The binder covers a patch made mostly of loops, edged by helices and a bit of strand, on 5-carboxymethyl-2-hydroxymuconate isomerase from Microbulbifer. All structures and binding effects described here come from computation, not from experiment.

Target sequence: MPHCVIHCPSVFIKEVDISALMTAVYHAAESSGLFKQGDIKVRIMPTEYYLVGHTSAVFAHLECSLLSGRTLEQRQNLSQLLTKAMCESLPGVETLSVEVREIVKSAYCNREALEVTDK

Starting minibinder, 78 residues: SNKVSMMNLSPKEKKIVDRVHRRYRRFARRYGARRARRRYRRLARYLRRNAGGKFSRRVVRMALWALRNVLRQVEASQ

In silico complex, binder last:
Amino acid sequence: MPHCVIHCPSVFIKEVDISALMTAVYHAAESSGLFKQGDIKVRIMPTEYYLVGHTSAVFAHLECSLLSGRTLEQRQNLSQLLTKAMCESLPGVETLSVEVREIVKSAYCNREALEVTDK
Amino acid sequence: SNKVSMMNLSPKEKKIVDRVHRRYRRFARRYGARRARRRYRRLARYLRRNAGGKFSRRVVRMALWALRNVLRQVEASQ
Repeated sequence: MPHCVIHCPSVFIKEVDISALMTAVYHAAESSGLFKQGDIKVRIMPTEYYLVGHTSAVFAHLECSLLSGRTLEQRQNLSQLLTKAMCESLPGVETLSVEVREIVKSAYCNREALEVTDK
Repeated sequence: SNKVSMMNLSPKEKKIVDRVHRRYRRFARRYGARRARRRYRRLARYLRRNAGGKFSRRVVRMALWALRNVLRQVEASQ
């Protein structure tokens, strides 16, 4: 973990090299030093219907979910690294934001955690 | 590929895209959607004419994409 989810207008799928965008986000998360290399997950969520205020102006939003246990300063630094990567990748997209959110560790499960508990 | 990416642009090329984007953004915000669309057409013709010469094709594609986003913003706000 983390899960980095990129939200954008669906038209971007035809216009942007999505692999390059996801790679830029991956490298930004990696550069934080907070995660094991194989744990960083990046994906894109194209959005067909949306408003920015009362308009259909373009947007981009990155949602980065990570397990609790990092400090506020570490989360702030991560958000800045991710925002820089997003801004550099998407010039002219003015409505651009990043949120780093914590997942409650005791409510999180995965395949590996189930295999340990089966013992 | 016709898709845009900053990944293969040199630092100098990135500065060109940034300058073109910021100048156009300033113009579009000041003069509104009608004038912004007209200037976009002029800038697009200039950039395309110089693609593969004064500017790399990748720079032109990225610059035009950035300008189009600015225009989308201004037209949506009218």

The binder's N-terminal loop runs along target residues I13 to D17. Its first helix meets the target loop spanning L90 to E94, and its third helix reaches both stretches as well as the target loop around V58. Each mutant is made from the running best and compared with it.

What does Q73M do in the binder's third helix? Predicted binding is improved, and the mutation is kept. The glutamine only grazes target A57, V58, E94 and T95, whereas methionine rests against E94. Its flexible, nonpolar chain may fit better along the carbon stem of that glutamate.

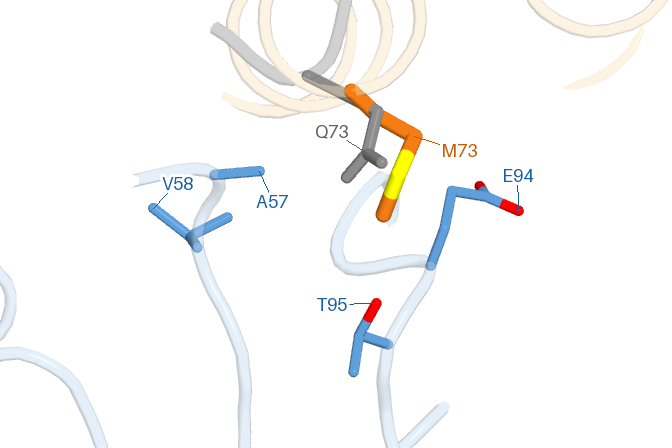
Q73M is shown with the old side chain in gray, the new one in orange, and target A57, V58, E94 and T95 in blue. Only one of the repeated predictions is pictured each time, with dashes for its possible hydrogen bonds; the description keeps to bonds found in a majority of the models.

How does K3Q, in the N-terminal loop, fare? Predicted affinity falls, so lysine stays. Binder K3 hydrogen-bonds to the backbone of target I13 and lies across K14, E15, V16 and D17. The mutant cannot be placed with confidence, so its contacts are unknown, but a shorter, neutral side chain may be less suited to this acidic stretch.

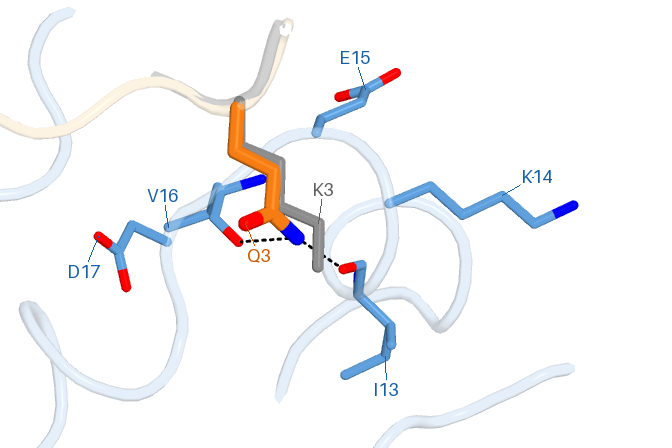
K3Q is shown beside target residues I13 to D17.

What about K3A at the same position? Predicted binding is reduced, and the running best stands. Alanine still touches target V16 and D17 but loses K14, E15 and the hydrogen bond to I13. Together, the two substitutions suggest that lysine's reach and charged tip both serve this site.

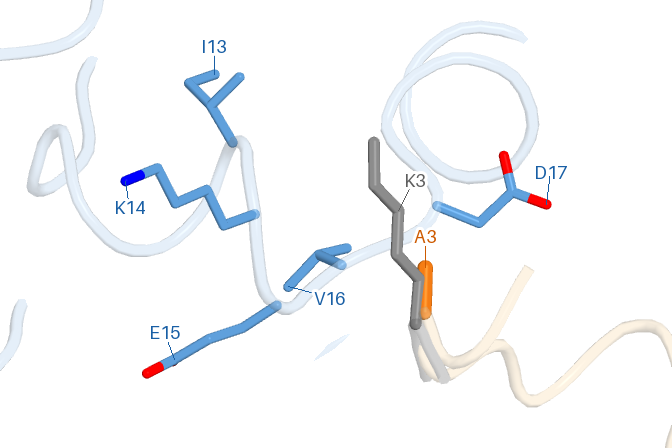
K3A appears with target residues I13 to D17.

What follows from H21Y in the first helix? Predicted affinity rises, and this mutant becomes the running best. Both rings lie against target P91 and G92 and hydrogen-bond to E94, while only histidine also bonds to the G92 backbone. The contacts therefore do not explain the gain, though the larger ring may cover the loop more fully.

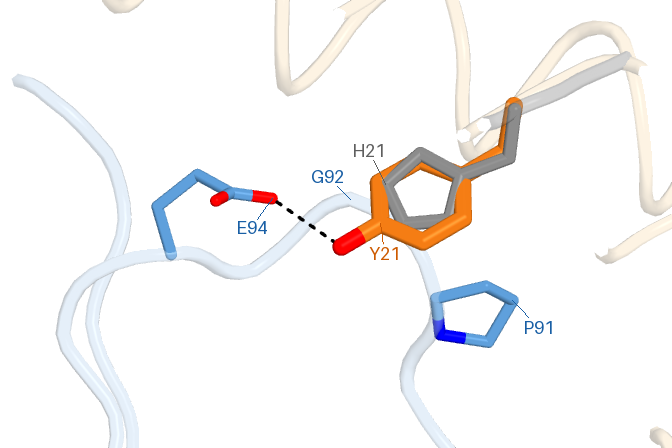
H21Y is drawn with target P91, G92 and E94.

How does the N-terminal loop respond to M7A? Predicted binding is improved, and alanine is carried forward. Methionine leans on target A20 and T23, whereas alanine just brushes A20. Less contact does not itself explain a gain; perhaps holding a flexible methionine here costs more than its packing returns.

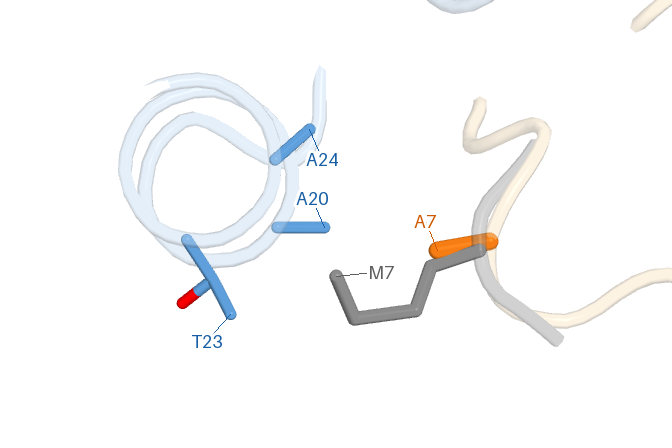
M7A is shown near target A20, T23 and A24.

What does the same exchange, M62A, do in the third helix? Predicted affinity falls, and methionine is retained. Binder M62 sits against target P91, which alanine scarcely reaches. Elsewhere, binder V17 gains contact with P91 and binder N69 bonds to its backbone, while binder V4 loses contact with target V16. The new contacts apparently do not make up for the lost nonpolar packing.

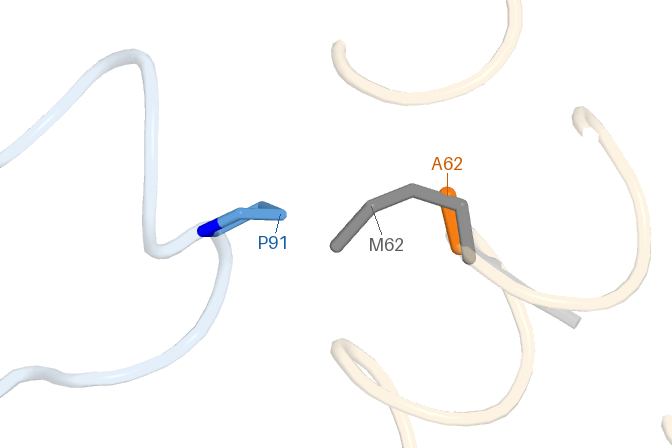
M62A appears beside target P91.

What is the effect of N69L, also in the third helix? Predicted binding is greatly reduced, and the mutation is dropped. Asparagine nestles against target V58 and G92, and the leucine mutant has no reliable placement. A bulkier side chain with no hydrogen-bonding groups may fit poorly so close to the target's backbone.

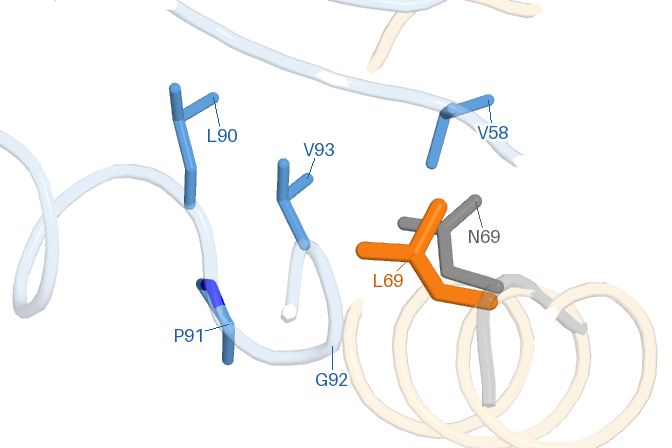
N69L is laid onto the earlier design's pose, with target V58 and L90 to V93.

Where does V4F, in the N-terminal loop, lead? Predicted affinity falls sharply, so valine remains. Both residues make backbone-to-backbone hydrogen bonds with target E15 and D17, but phenylalanine loses valine's packing against target V16. The ring is probably too large for that spot, and an intact backbone pairing does not seem to compensate.

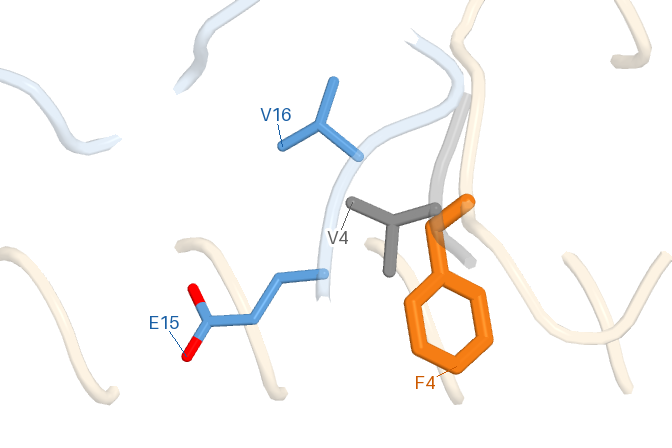
V4F is drawn with target E15 and V16.

What comes of D18N in the first helix? Predicted binding is improved, and asparagine joins the running best. Aspartate has no consistent contact with the target, and asparagine only skims target P91. So faint a touch explains little. Removing a negative charge may matter more, since this face of the target carries several acidic residues.

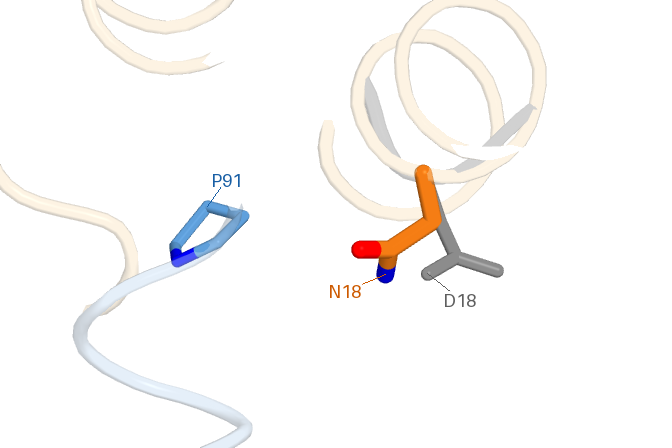
D18N is shown with target P91.

How does W65M play out in the third helix? Predicted affinity falls steeply, and tryptophan stays. Its broad ring system contacts target F12, E15, V16, L90 and V93 and donates a hydrogen bond to E15, bridging separate stretches of the target. The mutant's position is uncertain, but methionine lacks both the breadth and the donor, which likely accounts for the loss.

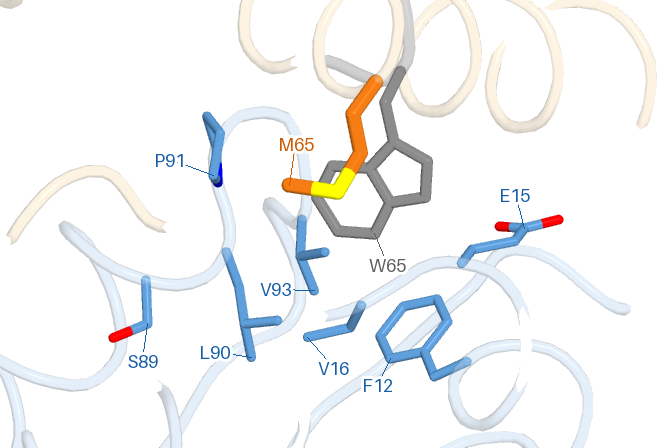
W65M appears among target F12, E15, V16, S89, L90, P91 and V93.

What happens with V70D, farther along that helix? Predicted binding is reduced, so the mutant is set aside. Valine makes only glancing contact with target G92 and E94, while aspartate puts a negative charge close to E94. Repulsion is the likely cause, showing how a position with little contact can still restrict the choice of residue.

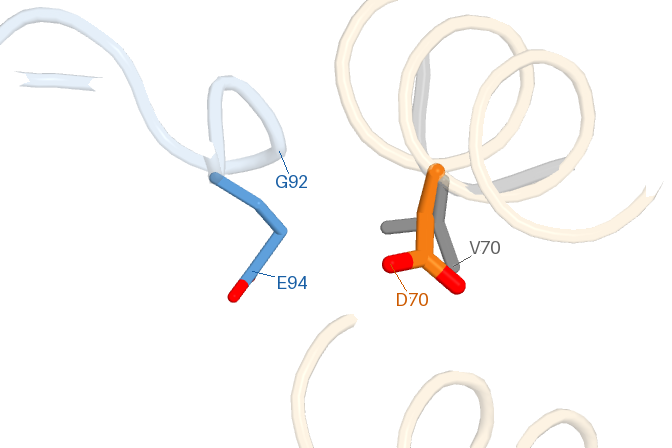
V70D is drawn near target G92 and E94.

How does N69I compare with the running best? Predicted affinity falls a long way, and asparagine is kept. In place of asparagine's fit against target V58 and G92, no trustworthy arrangement emerges. Leucine and isoleucine branch differently yet fare alike, which points to their shared bulk or lack of polarity.

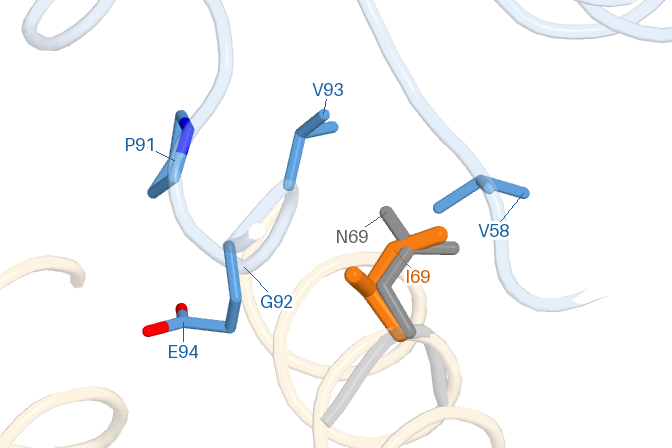
N69I is laid onto the earlier design's pose, with target V58 and P91 to E94.

What does R29K bring to the first helix? Predicted binding is essentially unchanged, and arginine stays in place. Its salt bridge to target E94 gives way to a marginal touch from lysine. That particular bridge thus seems dispensable, at least while a positive charge remains nearby.

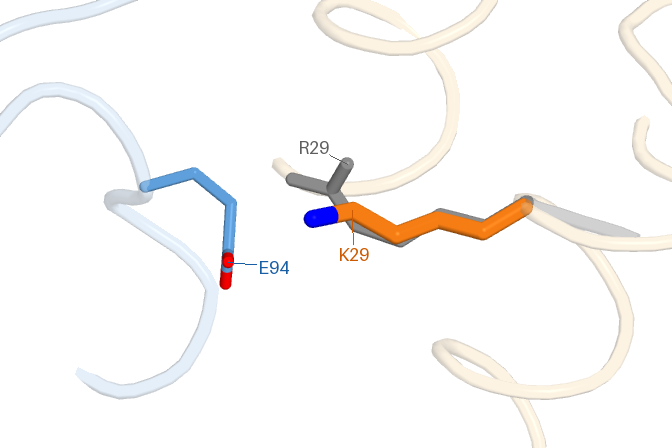
R29K is shown beside target E94.

And N18L, in the same helix? Predicted affinity holds about level, so the running best keeps asparagine. The light contact with target P91 disappears, and leucine finds no lasting partner. That polar and nonpolar neutral residues do similarly supports the idea that the earlier gain here comes from removing aspartate's charge.

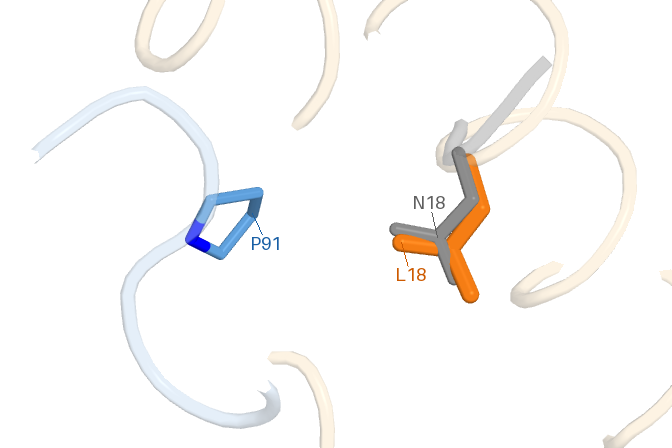
N18L appears with target P91.

What is the result of M6Q in the N-terminal loop? Predicted binding is strongly reduced, and the mutation is not kept. Methionine lies against target S89 and P91, whereas glutamine shifts to E88 and S89. Binder V17 and W65 gain packing with P91, and binder N69 gains a hydrogen bond to its backbone. The loss despite these additions suggests that this site favors methionine's nonpolar end over an amide.

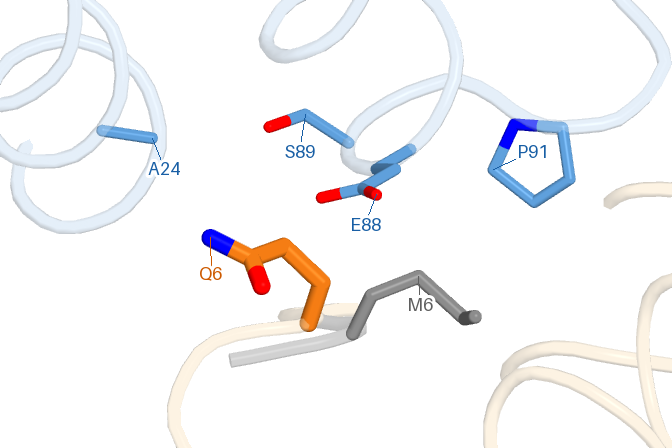
M6Q is drawn with target A24, E88, S89 and P91.

How does R25H, in the first helix, turn out? Predicted affinity falls, and arginine is retained. Histidine still rests against target E94, but the salt bridge is gone, as is the hydrogen bond from binder Y21 to E94. The long, charged arginine may both pair with the glutamate and hold it where the tyrosine can reach.

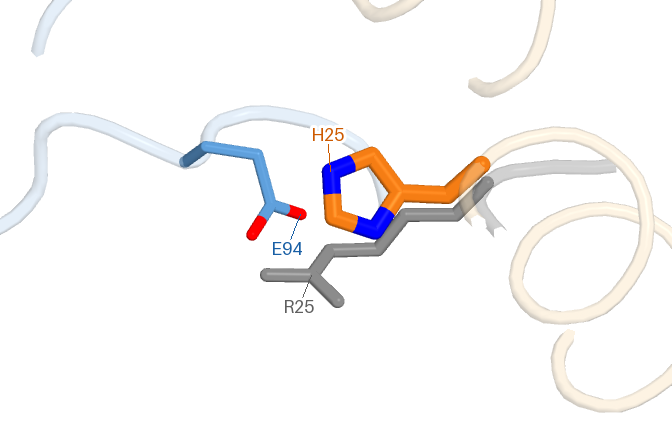
R25H is shown next to target E94.

The best design overall carries M7A, D18N, H21Y and Q73M. Its predicted binding is greatly improved over the start, and its interface is modelled with confidence.

Final sequence: SNKVSMANLSPKEKKIVNRVYRRYRRFARRYGARRARRRYRRLARYLRRNAGGKFSRRVVRMALWALRNVLRMVEASQ

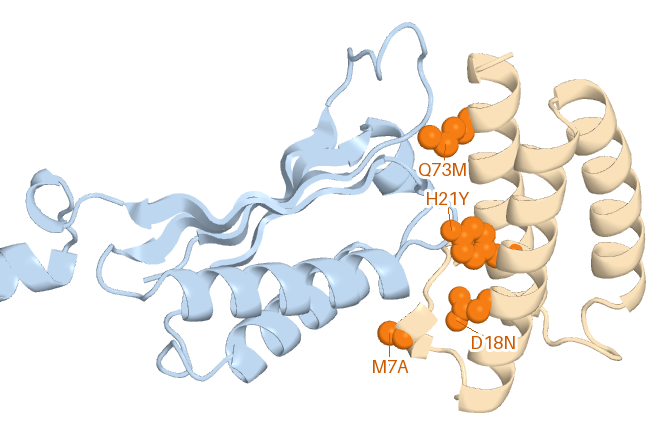
The final complex is shown with the target in pale blue, the binder in pale orange, and the side chains changed by M7A, D18N, H21Y and Q73M as orange spheres.

The predictions favor a binder that engages both the target's F12 to D17 stretch and its loop around P91. In the binder's third helix, that means a broad aromatic residue that can donate a hydrogen bond, W65, beside the small polar N69, with methionines at 62 and 73 to meet target P91 and E94. In the N-terminal loop, they favor the long, positive K3, the compact V4 with its backbone paired to the target, the nonpolar M6, and a small residue at 7. In the first helix, Y21 and the positive R25 attend to target E94, position 18 does better neutral than acidic, and position 29 accepts arginine or lysine.

The changes most worth avoiding, by these predictions, are giving up the ring at binder position 65, putting a branched hydrophobic residue at 69, placing a bulky ring at 4, and making 6 polar. Shortening the side chains at 3, 25 or 62, or bringing a negative charge close to target E94, also reduces predicted binding.